# Nanobody substitutions at the NatB auxiliary subunit interface

The target is N(alpha)-acetyltransferase 25, the NatB auxiliary subunit.

Target sequence: MAARGHVQDPNDRRLRPIYDYLDNGNNKMAIQQADKLLKKHRDLHCAKVLKAIGLQRTGKQDEAFTLAQEVANLEPTDDNSLQALTILYREMHRRWNGPL

Starting nanobody, numbered sequentially along the chain: EVQVVESGGGLVQPGGSLRLSCAASGFSPGIGLGGFAWYRQAPGNQHERVAIIIDFEVTLYPDSVKGRFTISRDNAKNTGYLQMNSLKSEDTAVYYCARFATRRNSTKYKKYWGQGTQVTVSS

Predicted starting complex, target first:
């Protein structure tokens, strides 16, 4: 099979702690780590979506939805952002274009 | 065991149409909807994502195929589709489907690839 992904995205390493916090149920730490990363990399869309997952899981669903729509409206093409949006919208049980 | 199988490739004249299918199976019932993507690779070129569908509604296409290709899905069959219209010789490539889903309770997704299906656009 000749199907290939792409060269290792340098952001994969930057994002890993956030993924690990979320998978271990440490949602507040995931949010904090995402905020730290976004201060240095303002346009790292996937970090915004991972933060939104943390917000959703801690009951801040309106804030999570706002971040999700912000990123979706930028029409990201990177696999990490698209996959994170998939997870988030599934957890929210919402359409991409939500009621707001 | 997860399986992803593409079908629908073939030989078609310029201006013609083809519909590719991507049948996914072997997923646990609790898996999220996830998405489907189609990639293509021609000899001597890097691969290119030509369509992606996320969840129910979000679709994205690069300019090279926008307006000509349409991705869709049938969630009951866990199957994705790529309708390719107004085909050009530069669309000749092997087309690969990727199905992506997350394991239960994980934010880390997995991408499952098919074996590819050849599309040839030639007079």
């Amino acid at each position: 099979m000749a199907a290939r992904g792409h060269v290792q995205d340098p952001n994969d390493r930057r994002l890993r702690p956030i993924y690990d916090y979320l998978d271990n149920g440490n949602n507040k730490m995931a949010i904090q780590q995402a905020d730290k990363l976004l201060k240095k990399h303002r346009d790292l869309h996937c970090a915004k979506v991972l933060k939104a997952i943390g917000l959703q899981r801690t009951g801040k669903q309106d804030e999570a939805f706002t971040l999700a729509q912000e990123v979706a409206n930028l029409e990201p093409t990177d696999d990490n952002s698209l996959q994170a949006l998939t997870i988030l919208y599934r957890e929210m049980h919402r359409r991409w274009n939500g009621p707001l | 065991e997860v399986q992803v199988v593409e079908s629908g490739g073939g030989l078609v004249q310029p201006g013609g149409s083809l519909r590719l299918s991507c049948a996914a199976s072997g997923f646990s019932p609790g898996i999220g909807l996830g998405g489907f993507a189609w990639y293509r690779q021609a000899p001597g070129n890097q691969h290119e994502r030509v369509a992606i569908i996320i969840d129910f509604e979000v679709t994205l296409y690069p300019d090279s195929v926008k307006g000509r290709f349409t991705i869709s899905r049938d969630n009951a069959k866990n199957t994705g589709y790529l309708q390719m219209n107004s085909l050009k010789s530069e669309d000749t490539a092997v087309y690969y489907c990727a199905r992506f889903a997350t394991r239960r309770n994980s934010t880390k997704y997995k991408k499952y690839w098919g074996q590819g299906t050849q599309v040839t656009v030639s007079s």

All structures and binding effects described here are computed predictions, not experimental measurements.

## CDR3 and the target helix around D23

Is T107R+K108W predicted to bring a gain, a loss or no change in binding? No real change, so the starting nanobody remains the baseline, the design on which the next variant is built. In the binder's CDR3, T107 rests against target Y19, L22 and I53 and hydrogen-bonds to D23, whereas arginine only grazes D23. Tryptophan at 108 still meets target Y19 but lacks lysine's salt bridge to D20. The binder shifts, and new contacts, including binder Y109 against target Y19, may offset these losses.

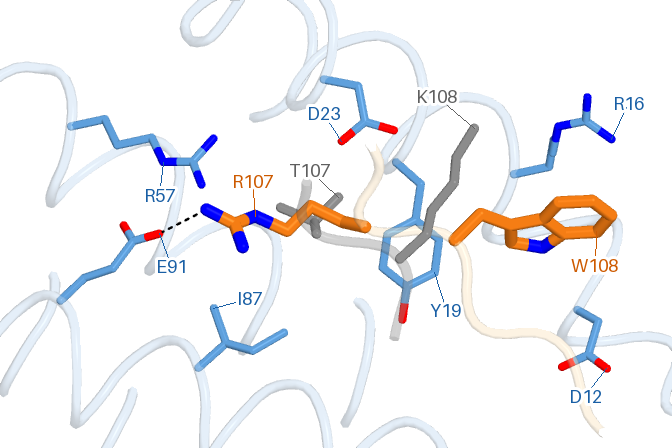
T107R+K108W, with old side chains in gray, new ones in orange and target residues, including Y19, D23 and R57, in blue. Only one of the repeated predictions is pictured each time, with dashes for its possible hydrogen bonds; the discussion ignores those that don't recur across predictions.

Does T107V make this nanobody a better predicted binder? Yes, a far better one, and it becomes the baseline. Valine is close to threonine in shape, with a methyl in place of the hydroxyl. It gives up the side-chain hydrogen bond to target D23 but keeps the backbone one, and adds target I87 to its contacts with Y19, L22 and I53. This largely hydrophobic patch probably suits a compact, fully nonpolar side chain.

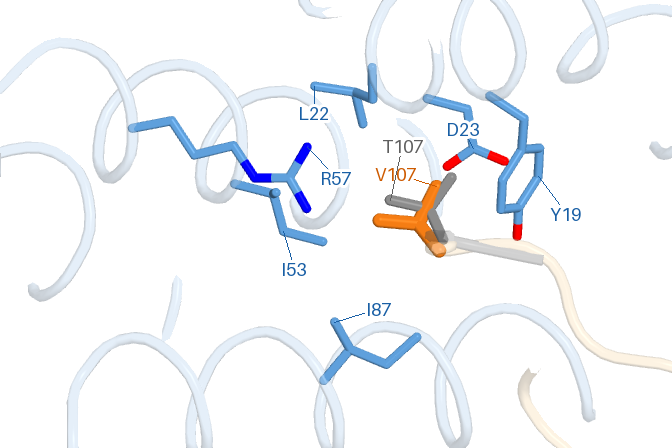
T107V among target Y19, L22, D23, I53 and I87.

## CDR2 and the target's C-terminal loop

Does V58L make the modelled association less stable? Yes, it becomes less stable, and valine stays. In CDR2, V58 lies against target W96 and G98. Leucine keeps W96 but trades G98 for L82. Both side chains are hydrophobic, so the likely issue is shape, with the shorter valine fitting better beside this loop.

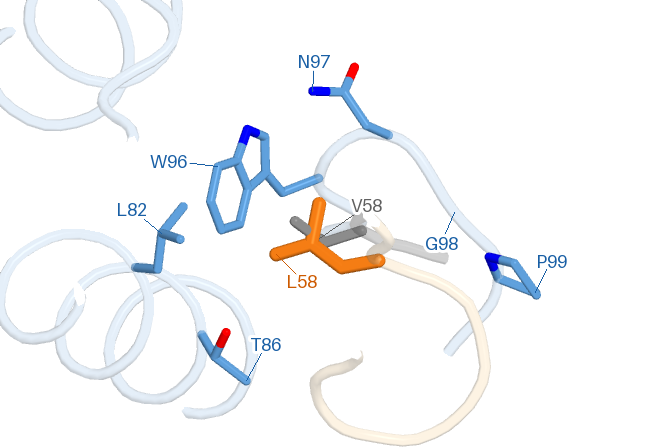
V58L beside target L82, W96 and G98.

Is predicted binding diminished in the T59I variant? No, it is about the same, and the baseline stands. T59 in CDR2 only brushes target P99, and isoleucine finds no lasting contact. Extra hydrophobic surface presumably earns nothing when the target does not cover it.

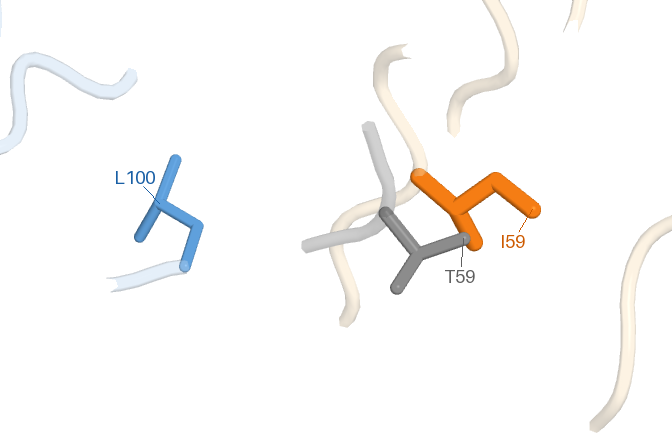
T59I with target L100.

## CDR3 across the target helices

Relative to the baseline, is S106N+V107F expected to bind more tightly or more loosely? Far more loosely, and neither substitution is kept. In the baseline CDR3, S106 hydrogen-bonds to target D23 while V107 nestles among target Y19, L22, I53 and I87. The variant cannot be placed reliably on the target, so its contacts are unknown. Phenylalanine may be too bulky for valine's site, but its effect cannot be separated from that of asparagine.

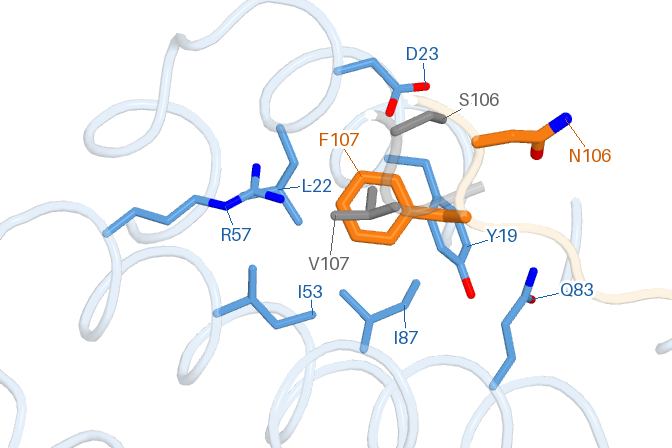
S106N+V107F with target Y19, L22, D23, I53 and I87.

With V107R, is the binder predicted to become less sticky toward the target? Yes, much less sticky, so V107 stays. No dependable binding arrangement emerges to compare with valine's hydrophobic contacts. A long, charged side chain probably suits this nonpolar patch poorly, even with target D23 nearby. The earlier neutral result with arginine included K108W and was judged against threonine, itself far behind valine.

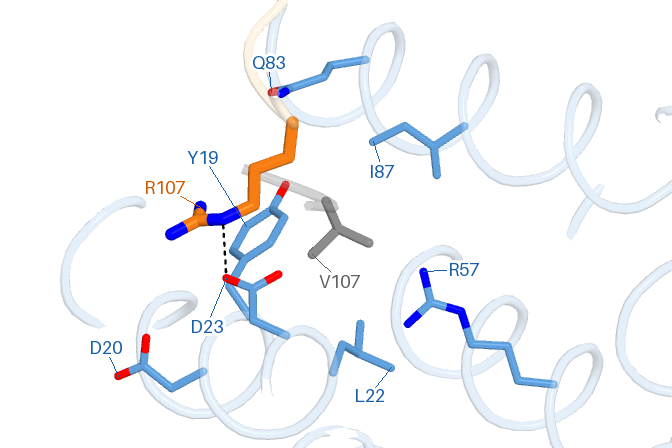
V107R with target Y19, D20, L22, D23 and I87.

Does the prediction show a gain, a loss or no change from F100Y+Y109G? A loss, and the baseline keeps both CDR3 residues. Binder F100 and Y109 both lie against target D79 and Q83, and Y109 also hydrogen-bonds to N80. Tyrosine at 100 retains only Q83, which glycine at 109 scarcely reaches. The binder shifts, and its V58 and K108 lose contacts too. Removing the ring at 109 is a plausible cause, although the added hydroxyl at 100 may contribute.

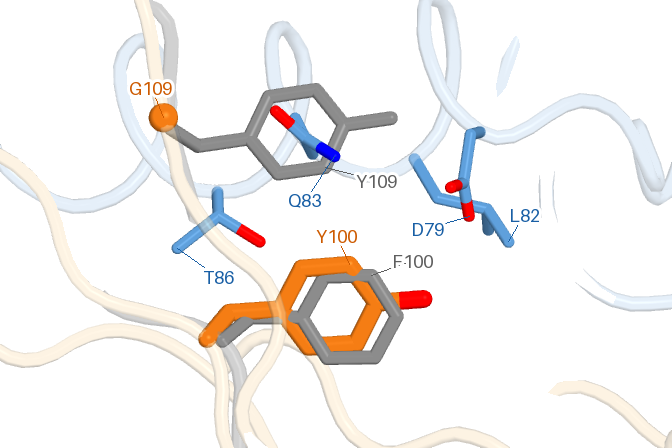
F100Y+Y109G near target D79, L82 and Q83, with the old binder superimposed on the new pose.

## CDR1, CDR2 and the surface around target L82

Does T59V improve the binder in the model? No, it is essentially no different, and threonine stays. A faint contact with target P99 gives way to a faint one with L100. As with isoleucine, this CDR2 position seems too peripheral for a nonpolar side chain to matter.

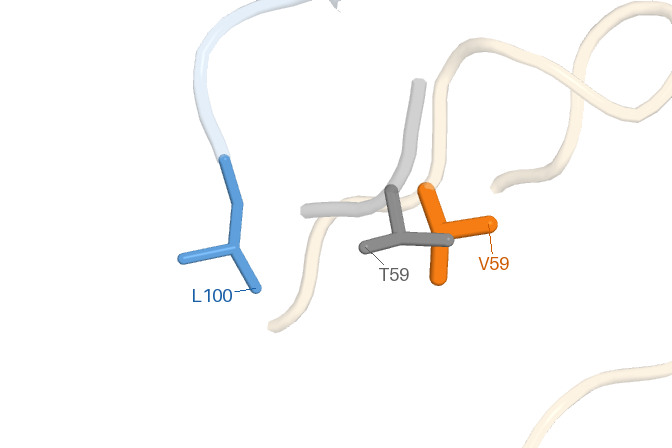
T59V with target L100.

Is G35A predicted to make the association less stable? No, it becomes more stable, and G35A joins T107V in the baseline. This CDR1 glycine has no consistent target contact, and alanine only skims target Q83, so direct contact explains little. Elsewhere, the backbone of binder L33 gains a hydrogen bond to target R90, binder F56 meets target R95, and binder I54 leaves target L82 to replace binder V58 against W96. Alanine may steady the backbone or adjust how the neighboring loops sit.

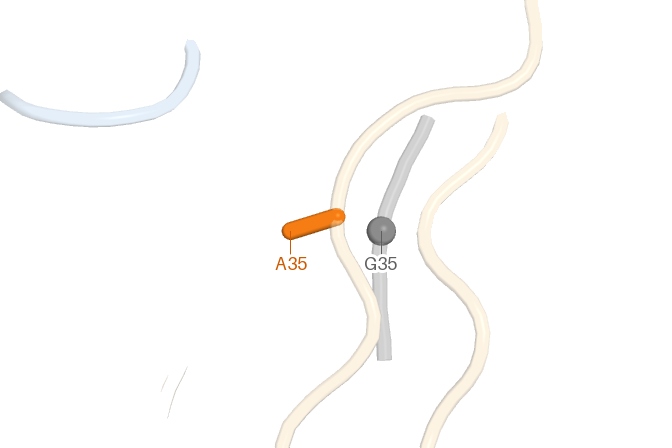
G35A, with no target residue near enough to be drawn.

Is computed binding diminished in the L60F+F100L variant? Yes, greatly diminished, and the pair is dropped. In CDR2, L60 contacts target T77 and L82; phenylalanine keeps L82 but exchanges T77 for W96 and P99. In CDR3, leucine at 100 keeps target D79 and loses Q83. The hydrogen bond from binder L33 to target R90 also disappears, and binder K108 comes close to the like-charged target R16. Extra bulk at 60, a missing ring at 100, or both could be responsible.

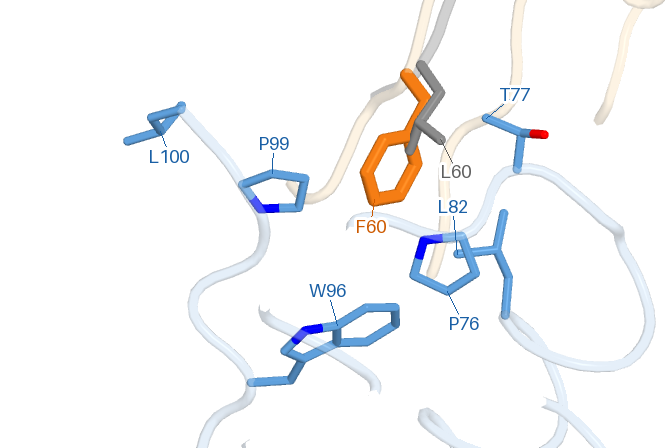
L60F among target T77, L82, W96 and P99.

Is F56L+L60Y a tighter or a looser predicted binder than the baseline? Looser, so neither CDR2 substitution is carried forward. Leucine at 56 loses phenylalanine's contact with target R95, while tyrosine at 60 keeps target L82 and swaps T77 for E75. The binder settles differently, separating its I54 from target W96 and loosening its K111 from against D79. A larger residue at 60 may force this movement, though this pair alone cannot establish that.

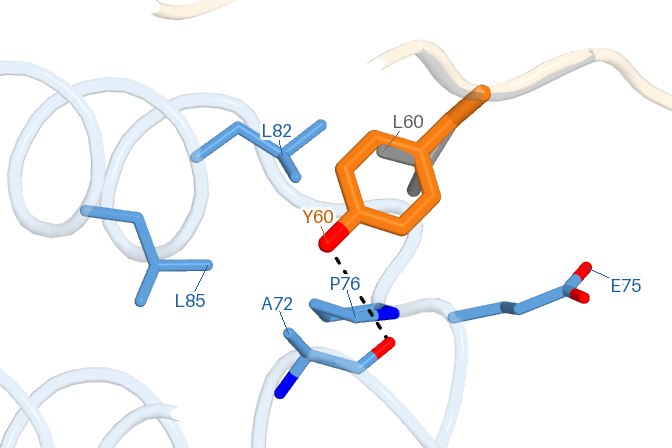
L60Y near target E75, L82 and L85, with the old binder superimposed on the new pose.

## CDR3 between target D23 and N80

Should we expect a gain, a loss or no change from V107F+Y109N? A large predicted loss, which leaves the baseline as it is. Binder V107 normally contacts target Y19, L22 and I87, while binder Y109 lies along target N80 and Q83 and hydrogen-bonds to N80. The variant's placement is too uncertain to read new contacts. Crowding at 107 and removal of the ring at 109 both fit earlier results, but neither is isolated here.

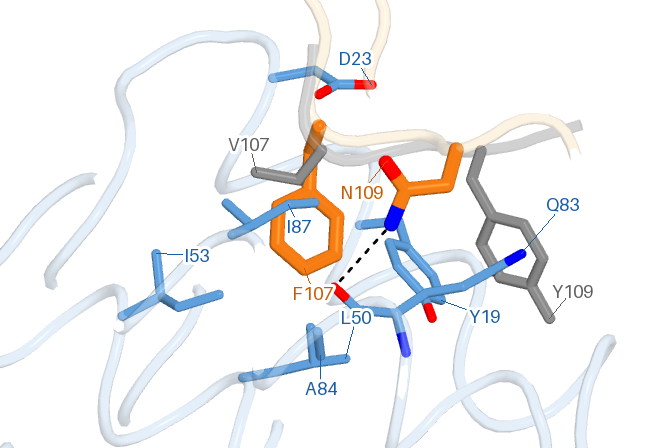
V107F+Y109N with target Y19, D23, I53, Q83 and I87.

Does S106A+Y109E make a better predicted binder? No, a far worse one, and it is set aside. Alanine at 106 cannot form serine's side-chain hydrogen bond to target D23. Glutamate at 109 still meets target Q83 but loses N80, and its charge may be unwelcome near target D79. Binder K108 also switches its salt bridge from target D20 to D12, suggesting that the disturbance extends along CDR3.

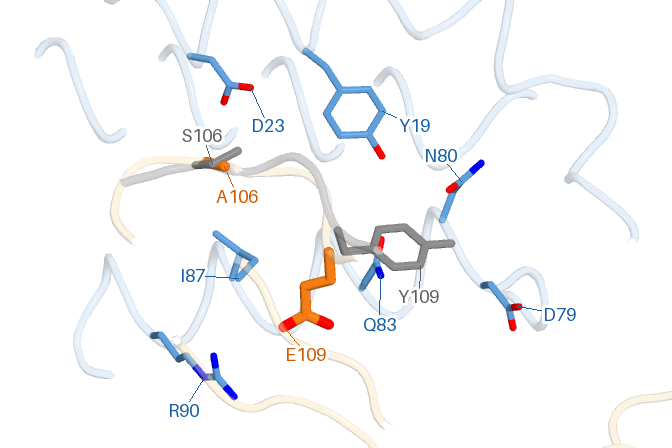
S106A+Y109E with target D23, D79, N80 and Q83.

## The loops facing target R90, R95 and R57

Does G32V make the modelled complex less stable? No, stability is about the same, and glycine is retained. This CDR1 position goes from having no regular partner to lightly touching target R90. Binder V107 also regains target I53, but these differences appear too small to matter.

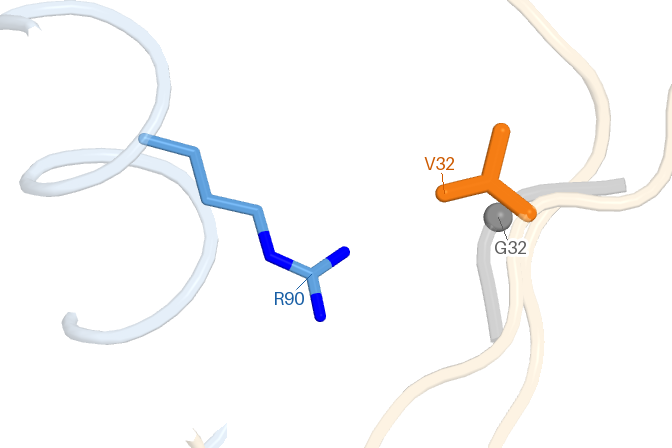
G32V beside target R90.

Is predicted binding diminished by F56L alone? No, it is essentially unchanged, and the baseline keeps F56. The CDR2 contact with target R95 is lost, perhaps offset as binder E57 forms a salt bridge to that arginine and binder I54 meets target L82 and T86. This suggests that the loss with F56L+L60Y comes from L60Y, alone or in combination.

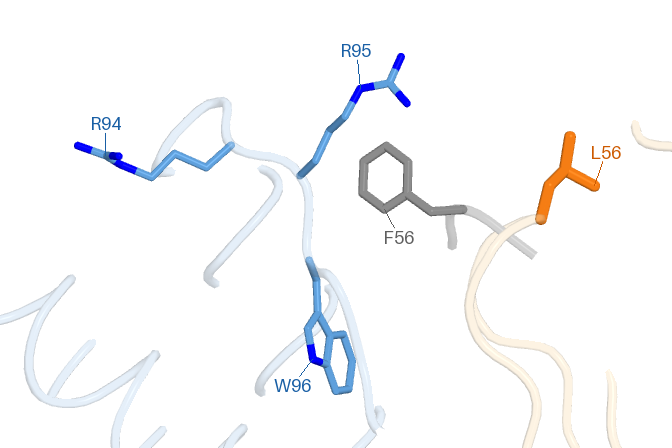
F56L beside target R94, R95 and W96.

Compared with the baseline, is N105G+S106G predicted to bind more tightly or more loosely? More tightly, and both CDR3 substitutions are kept. N105 makes only a glancing contact with target D23, whereas glycine at 105 forms a backbone hydrogen bond to target R57. Position 106 gives up its hydrogen bond to D23, but the backbone of binder K108 gains one, and binder V107 again meets target I53. Glycine's flexibility may let the loop bring its backbone to these partners, though neither substitution can be credited alone.

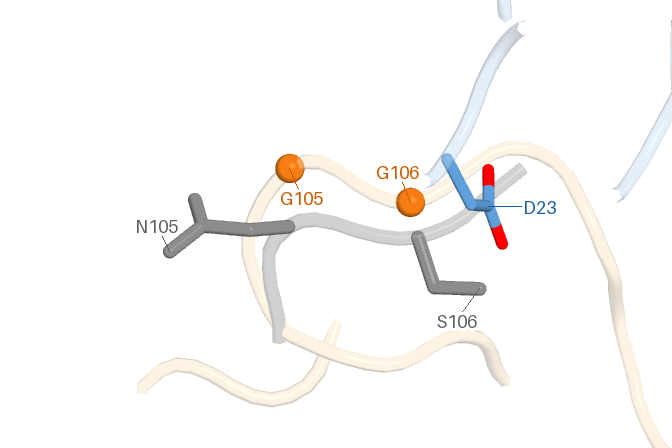
N105G+S106G beside target D23.

## The whole interface

The best design in the series carries G35A+N105G+S106G+T107V. It is predicted to bind far better than the starting nanobody, and its interface is modelled with confidence.

Final sequence: EVQVVESGGGLVQPGGSLRLSCAASGFSPGIGLGAFAWYRQAPGNQHERVAIIIDFEVTLYPDSVKGRFTISRDNAKNTGYLQMNSLKSEDTAVYYCARFATRRGGVKYKKYWGQGTQVTVSS

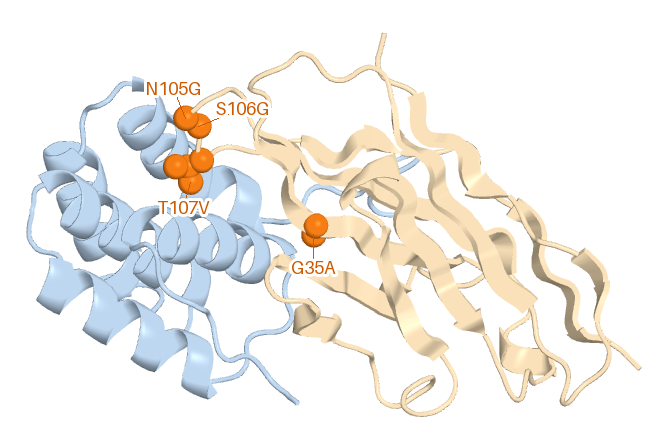
The final complex, with the target in pale blue, the binder in pale orange and side chains that differ from the start as orange spheres.

Against this target, the predictions most clearly favor a compact, nonpolar side chain at binder position 107, facing target Y19, L22 and I53. Valine does far better there than threonine or arginine, and both variants containing phenylalanine fare badly. Next to it, they favor the glycine pair at 105 and 106, with the loop's backbone bonding to target R57 and D23 and binder K108 pairing with target D20.

On the target helix bearing D79, N80 and Q83, the predictions favor keeping the binder's aromatic F100 and Y109. Every variant replacing either is worse, although each carries a second substitution. Binder R49 and K111 form salt bridges to target D79, but their importance is untested.

In CDR1 and CDR2, the predictions favor modest aliphatic side chains: alanine at 35, valine at 58 and leucine at 60. They argue against leucine at 58 and, less directly, against aromatic rings at 60. The substitutions tried at binder positions 32, 56 and 59 make little predicted difference, so hydrophobic surface seems to pay only where its shape fits the surroundings.